# Designing a nanobody against an HNH endonuclease

The target is an HNH endonuclease, or possibly one domain of it: MTPKKKDRITSIKNSSKKKKLENPDLSGFFRLMLEELSTIRMSMTGKAIHFPTVCNVCHILPKRLYKSVATCRDNIVFLHESEHTVFDMYLDRMEFDKLETEFPFVWKYAVKKVLDMESRGMIKERGRLIIEIIDRYDRRKD

The starting binder is a nanobody of 113 residues: QVQLQESGGGLVQAGGSLRLSCAASGNINSGDRWGWYRQAPGKEREFVAAILPDGSTNYADSVKGRFTISRDNAKNTVYLQMNSLKPEDTAVYYCASDNQRYWGQGTQVTVSS

Modelled complex:
């Protein structure tokens, strides 16, 4: 029952028993996030989001690489589609200077949430992104 | 869960001031972003102001220089000081917490000319 917003058939070939859904827990999580955003209809930066979609639900730590927090609300920011694409590009390339200057409010929030989740032991994965964020921003290491 | 309650709304003459409060009950995350939003009759809800735990702020252009958001983390409360009020500021004002996850019921602000 994916109700709703799955409009195109995706290649869900890796699920041995399912052909249409990726991860039921993740799909349910996105539904909850869209319900929340449909009430607000606004990005974290104050831009209007007239027709919320999964493109407006941005994972701070990418869901594919950080499965331990993929369904964690603290790992989510709501962004306009144009913001999300640029934010993800800088994040993927670890261009922290650009995140700081072009998304100052969003990135301060995101770093705080990542460090909070890390301090609570919620992040199991040790990918390059989490290591670089800790190295750059965790003042307790000084 | 978190429950938010706004207070401090009312009727005020143009040019006047009001101070809104939003008190949170329940478990608040330390990294919470707080914000104020407003909705006038027949219009979509719009952003007014936001504040992060470190005091960083952001304002809608229509209220810059007139409104000030602040927070008291010890009291789990956020404030909106509204000065130089205009009839265009008339709306129901909503408080939101945790990246817009939790919302209050709203408080009416009416600015008469």
């Amino acid at each position: 029952m994916t109700p709703k917003k799955k409009d195109r058939i995706t290649s869900i070939k890796n699920s041995s028993k399912k052909k249409k859904l990726e991860n039921p827990d993740l799909s349910g999580f996105f539904r909850l996030m869209l319900e929340e955003l449909s009430t607000i209809r606004m990005s974290m930066t104050g831009k209007a989001i007239h027709f919320p979609t999964v493109c407006n639900v941005c994972h701070i730590l990418p869901k594919r690489l950080y499965k331990s927090v993929a369904t964690c609300r603290d790992n989510i920011v709501f962004l306009h589609e144009s913001e999300h694409t640029v934010f993800d590009m800088y994040l993927d390339r670890m261009e922290f200077d650009k995140l700081e200057t072009e998304f100052p409010f969003v990135w301060k929030y995101a770093v705080k949430k990542v460090l909070d989740m890390e301090s609570r032991g919620m992040i199991k994965e040790r990918g390059r992104l989490i290591i670089e964020i800790i190295d750059r921003y965790d003042r307790r290491k000084d | 869960q978190v429950q938010l309650q706004e207070s401090g709304g009312g009727l005020v003459q143009a040019g006047g001031s009001l101070r809104l409060s939003c008190a949170a009950s329940g478990n608040i995350n330390s990294g919470d972003r707080w914000g104020w939003y407003r909705q006038a009759p027949g219009k979509e809800r719009e952003f007014v102001a936001a504040i992060l735990p470190d005091g960083s702020t952001n304002y809608a252009d229509s209220v810059k220089g007139r409104f000030t958001i602040s927070r008291d983390n010890a009291k789990n409360t956020v404030y909106l000081q509204m000065n130089s009020l205009k009839p265009e500021d008339t709306a129901v004002y909503y408080c939101a917490s945790d990246n817009q996850r939790y919302w209050g019921q709203g408080t009416q602000v009416t600015v008469s000319s």

The site on the target includes a stretch from Thr39 to Gly46, with hydrophobic Ile40, Met42 and Met44, and a loop and strand from Arg73 to Phe78. It also takes in a helical face that presents aromatic Phe105 and Tyr109 alongside positively charged Lys108, Lys112 and Lys113.

All structures and binding effects described here are predicted by computation, and none has been measured. Residues are numbered sequentially along each chain, without an antibody scheme. Each variant is made from, and compared with, the best design so far, called the incumbent.

## 1. What does D98G do in CDR3?

D98G scores below the starting design, which remains the incumbent. The binder's Asp98 forms a salt bridge with target Lys113 while lying near the like charge of target Asp74. Glycine removes both attraction and repulsion and makes the loop more flexible. The variant cannot be placed reliably on the target, so the lost bridge is only a plausible cause.

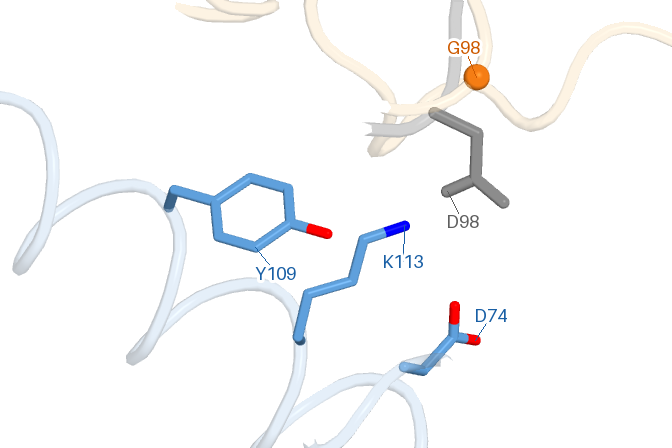
D98G, with the old side chain in gray, the new residue in orange and target Asp74, Tyr109 and Lys113 in blue. Here and below, any dashes link polar atoms that lie close in one sampled model; a bond that most other predictions lack is treated as absent in the text.

## 2. How does the amide of D98N compare?

With D98N the modelled interface deteriorates sharply. Asparagine keeps roughly the shape of aspartate but has no charge to pair with target Lys113. No dependable pose emerges, though the result suggests that shape alone is insufficient here.

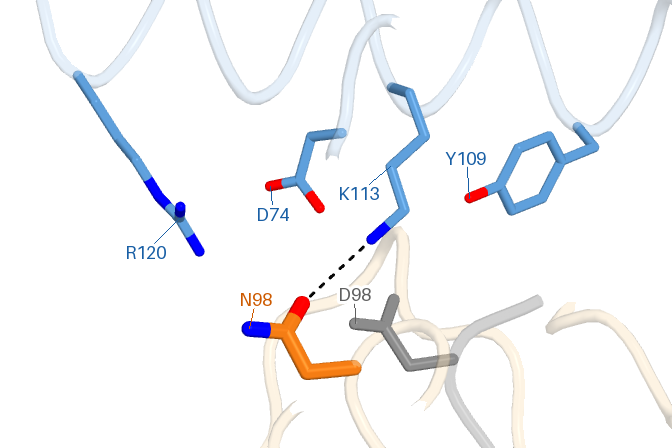
D98N beside target Asp74, Tyr109, Lys113 and Arg120.

## 3. What about a small hydroxyl, D98S?

D98S is inferior by the score, and its contacts are uncertain. Serine can form hydrogen bonds, but it is short and neutral. Like glycine and asparagine, it gives up the salt bridge to target Lys113, which may be worth more than any relief from repulsion by target Asp74.

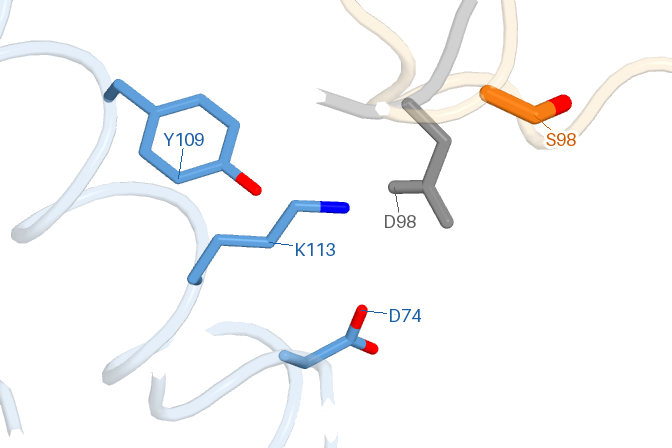
D98S with target Asp74, Tyr109 and Lys113.

## 4. What happens with I51F/L52S in CDR2?

I51F/L52S scores below the incumbent. Before the edits, binder Ile51 only grazes target Phe105, whereas binder Leu52 rests against target Phe105, Lys108 and Tyr109. Serine would offer that patch less hydrophobic surface, and phenylalanine might disturb the nanobody's own packing. With paired edits and no trustworthy pose, neither can be singled out.

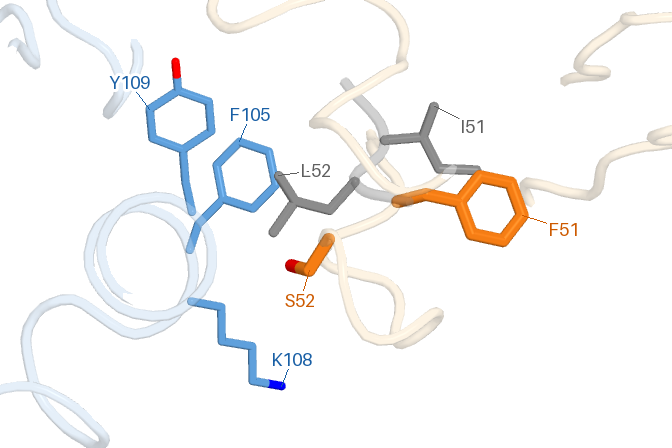
I51F/L52S near target Phe105, Lys108 and Tyr109.

## 5. How does D32N in CDR1 fare?

D32N scores about level with the incumbent and is not kept. Binder Asp32 has no consistent partner on the target, and asparagine merely brushes target Lys113. The charge seems to matter little in this design, probably because the residue is so lightly engaged.

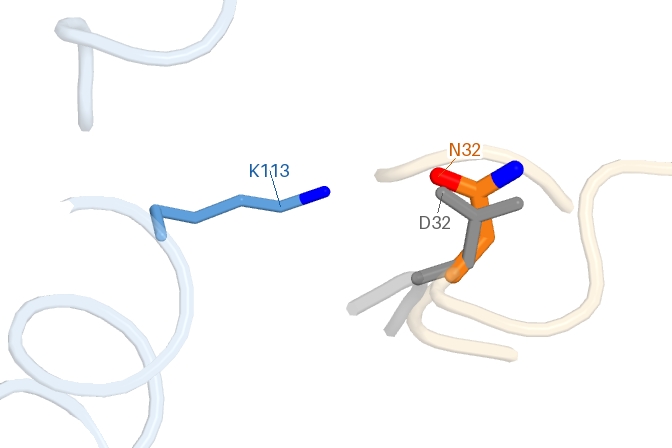
D32N and target Lys113.

## 6. What does the aromatic ring of L52F do?

The modelled interface deteriorates with L52F. A ring might seem a natural partner for target Phe105 and Tyr109, but phenylalanine is larger and flatter than the leucine already lying against them. A poorer fit is one possible reading, since the variant's placement is unresolved.

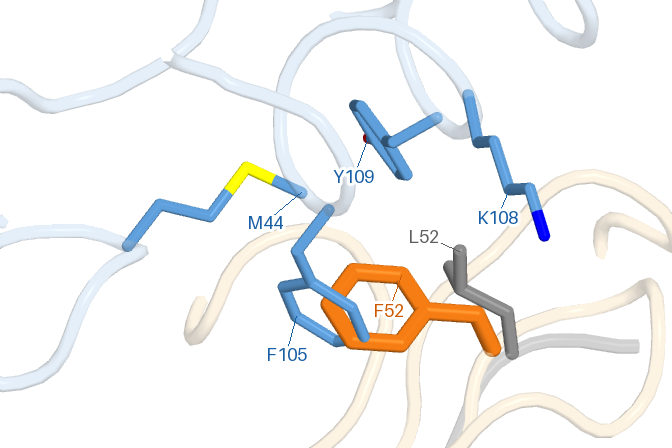
L52F laid onto the earlier design's pose, with target Met44, Phe105, Lys108 and Tyr109.

## 7. What comes of editing two loops with R33G/Q100Y?

R33G/Q100Y scores far above the starting design and becomes the incumbent. In the binder's CDR3, Gln100 contacts only target Ile40. Tyrosine spreads across target Ile40, Met42, Ser43 and Phe78 and forms a hydrogen bond to the Ser43 backbone.

In CDR1, glycine gives up arginine's contacts with target Met44, Phe105 and Tyr109, including a hydrogen bond to the Met44 backbone. Elsewhere, binder Asp54 settles against target Lys108, while binder Trp103 leaves target Ile40. The gain could come from covering more hydrophobic surface, from taking a bulky positive side chain off a largely nonpolar patch, or from both.

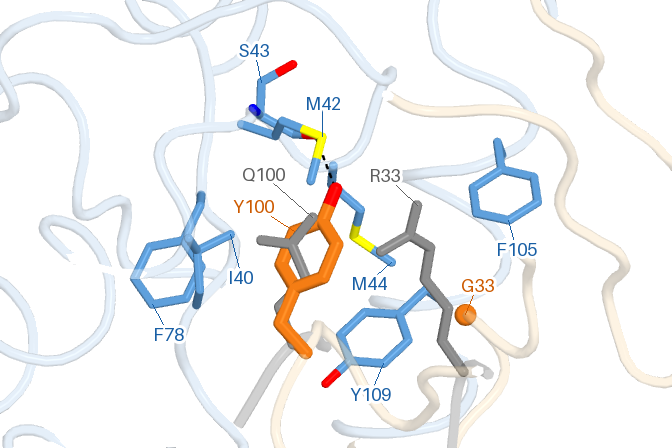
R33G/Q100Y among target Ile40, Met42, Ser43, Met44, Phe78, Phe105 and Tyr109.

## 8. How does G33S/D98N compare?

G33S/D98N is far inferior by the score. In the incumbent, Gly33 makes no lasting contact, while Asp98 has a hydrogen bond to target Tyr109 as well as its bridge to target Lys113. The variant yields no reliable structure of the complex. Its result echoes D98N alone, although serine may contribute.

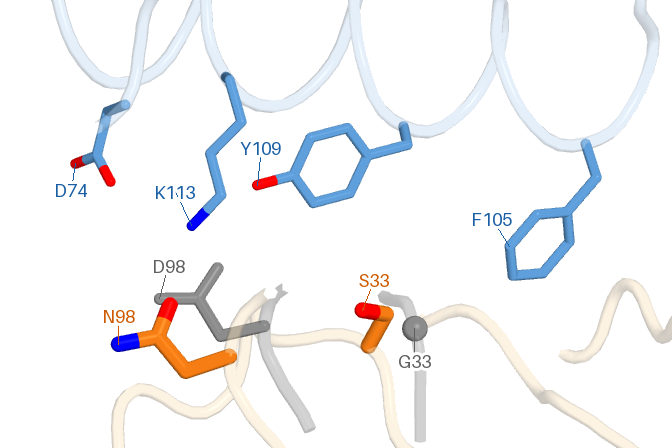
G33S/D98N with target Asp74, Phe105, Tyr109 and Lys113.

## 9. What does D98G do in this background?

Here D98G makes the modelled interface deteriorate greatly. Glycine loses the bonds to target Tyr109 and Lys113 and only skims target Arg73. Binder Tyr100 also loses its packing against target Met42 and Ser43, which suggests that aspartate helps position the rest of CDR3. New contacts from binder Leu52, Asn99 and Trp103, to target Tyr109, Arg73 and Ile40 respectively, do not compensate.

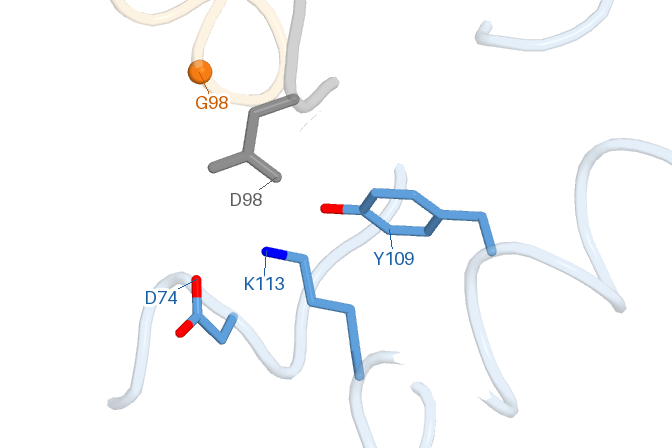
D98G near target Asp74, Tyr109 and Lys113.

## 10. What follows from G33L in CDR1?

G33L is far superior by the score and is carried forward alongside Tyr100. Where glycine offers no side chain, leucine nestles against target Met44, Phe105 and Tyr109. It covers the patch that the original arginine occupied without bringing a charge, so hydrophobic burial is a likely explanation.

Neighbouring contacts shift too. Binder Leu52 meets target Tyr109, binder Asp54 stops packing against target Lys108, and binder Asp98 trades its hydrogen bond with Tyr109 for a backbone one to target Arg73.

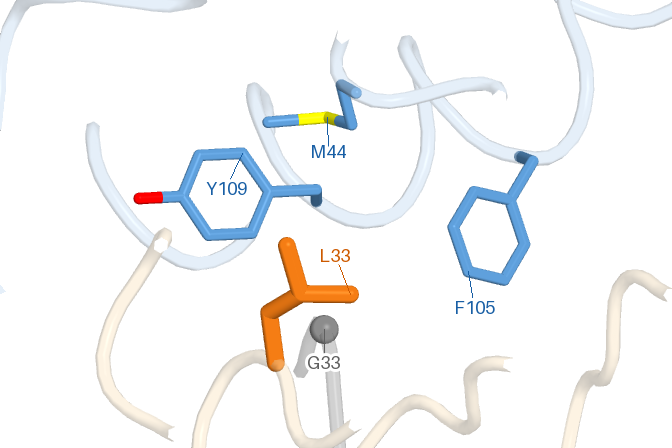
G33L with target Met44, Phe105 and Tyr109.

## 11. How does CDR3 respond to D98G/R101H?

D98G/R101H scores far below the incumbent. Glycine loses the links to target Arg73 and Lys113. Binder Arg101 lies against target Arg73, despite their like charges, and forms a salt bridge with target Asp74, whereas histidine makes only glancing contact with target Glu36 and Arg73.

Binder Asp32, which by now reaches target Lys112 and Lys113, loses those contacts as well. The earlier D98G results make glycine a suspect, but histidine's share is unknown.

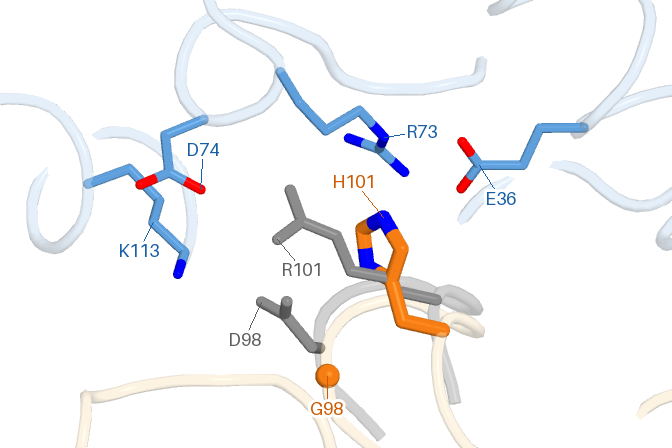
D98G/R101H beside target Glu36, Arg73, Asp74 and Lys113.

## 12. What does a positive charge, N99K, bring?

The modelled interface deteriorates markedly with N99K. Binder Asn99 forms a hydrogen bond to the backbone of target Ile76, bonds through its own backbone to target Arg73 and leans on target Tyr109. Lysine loses these interactions and sits near the like charges of target Arg73 and Lys113. Binder Asp98 and Tyr100 each lose a hydrogen bond too, so the added length and repulsion probably displace the loop.

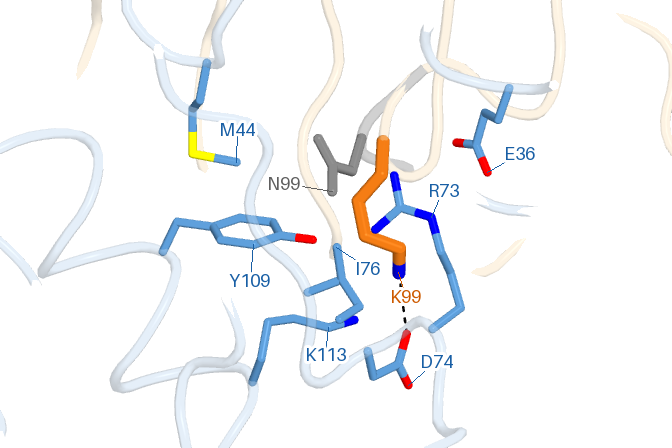
N99K among target residues including Arg73, Asp74, Ile76, Tyr109 and Lys113.

## 13. What if a flexible chain replaces the ring, as in Y100M?

Y100M improves the modelled interface, giving a new incumbent. Methionine keeps the contacts with target Ile40 and Met42 and adds target Met44, which binder Leu33 now relinquishes. Tyrosine's contact with target Phe78 and its hydrogen bond to target Ser43 disappear. A pliable nonpolar chain may fit this methionine-rich surface well enough to outweigh both losses.

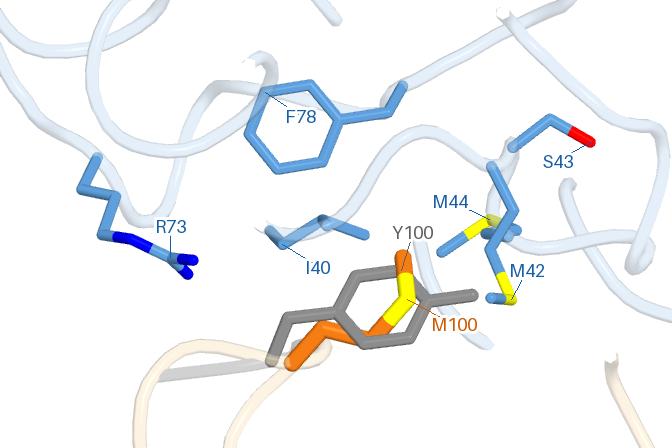
Y100M with target Ile40, Met42, Ser43, Met44, Arg73 and Phe78.

## 14. What does a negative charge, P53E, bring to CDR2?

P53E leaves the score essentially unchanged, so proline stays. Binder Pro53 rests against target Lys112, and glutamate replaces that contact with a salt bridge. The exchange may be even because charged groups give up favorable interactions with water in order to pair.

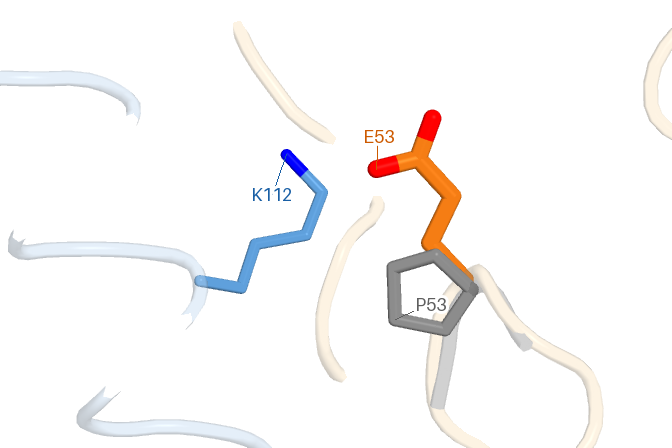
P53E and target Lys112.

## 15. How does L52D fare one position away?

By the score, L52D is far inferior. Aspartate still touches target Phe105 and gains a salt bridge to target Lys108, but it loses leucine's contact with target Tyr109. Binder Asp32 also stops packing against target Lys113, and binder Asp98 loses its bond to target Arg73. Placing a charge on an aromatic patch probably costs more than the bridge returns.

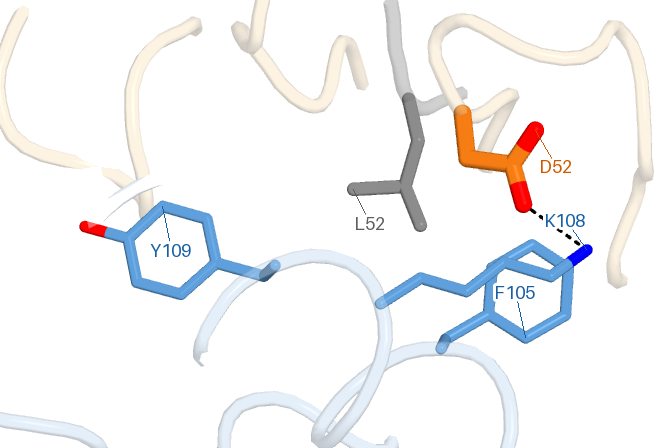
L52D near target Phe105, Lys108 and Tyr109.

## 16. What happens with the hydrophobic pair L33F/D98I?

L33F/D98I scores far below the incumbent and is set aside. Phenylalanine meets the same target residues as leucine, Phe105 and Tyr109. Isoleucine finds no stable partner and loses aspartate's backbone hydrogen bond to target Arg73, while binder Asp32 loses its bridge to target Lys112 and its packing against Lys113.

In this incumbent Asp98 has no bridge to target Lys113, so losing that pairing cannot be the explanation. Aspartate may also support the loop's shape, although the larger ring could share the blame.

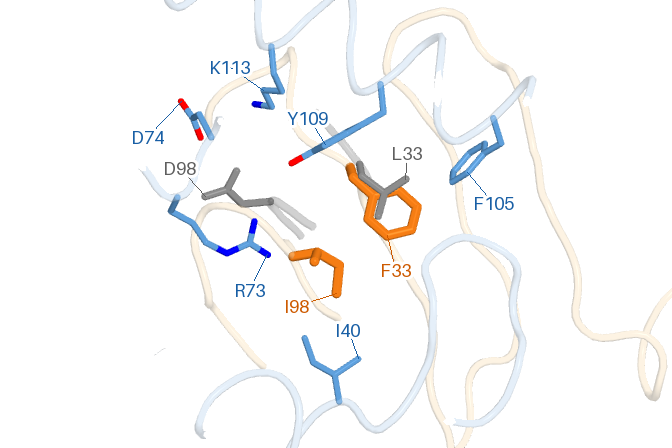
L33F/D98I with target Ile40, Arg73, Asp74, Phe105, Tyr109 and Lys113.

## Which design comes out best?

Variant 13 is the overall best. It differs from the start by R33L/Q100M, scores far above it and has a confidently predicted interface.

Its sequence is: QVQLQESGGGLVQAGGSLRLSCAASGNINSGDLWGWYRQAPGKEREFVAAILPDGSTNYADSVKGRFTISRDNAKNTVYLQMNSLKPEDTAVYYCASDNMRYWGQGTQVTVSS

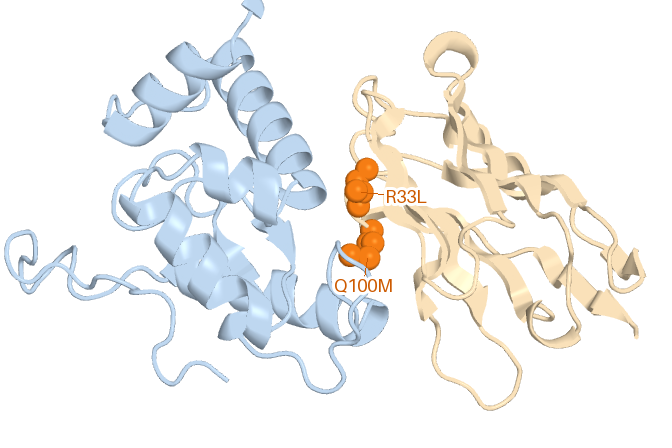
The final complex, with the target in pale blue, the binder in pale orange and the R33L/Q100M side chains as orange spheres.

## What does this target want from a binder?

The predictions favor medium-sized nonpolar side chains on the hydrophobic patches. Binder Leu33 and Leu52 cover target Phe105 and Tyr109, while binder Met100 covers target Ile40, Met42 and Met44. As single edits, leucine scores far above glycine at 33 and methionine above tyrosine at 100.

They also favor keeping binder Asp98 and Asn99, which tie CDR3 to target Arg73 and Ile76 through hydrogen bonds. Binder Asp32 and Asp54 pair with the target's helical lysines, and framework Tyr37, Arg45 and Trp103 rest on target Met42 or Ile40, though the separate value of these contacts in the final design is untested.

The predictions argue against replacing binder Asp98, putting lysine at 99, or exchanging Leu52 for phenylalanine or aspartate. An added salt bridge brings no predicted gain at 53 and accompanies a large loss at 52, so they favor preserving hydrophobic fit over adding charge pairs.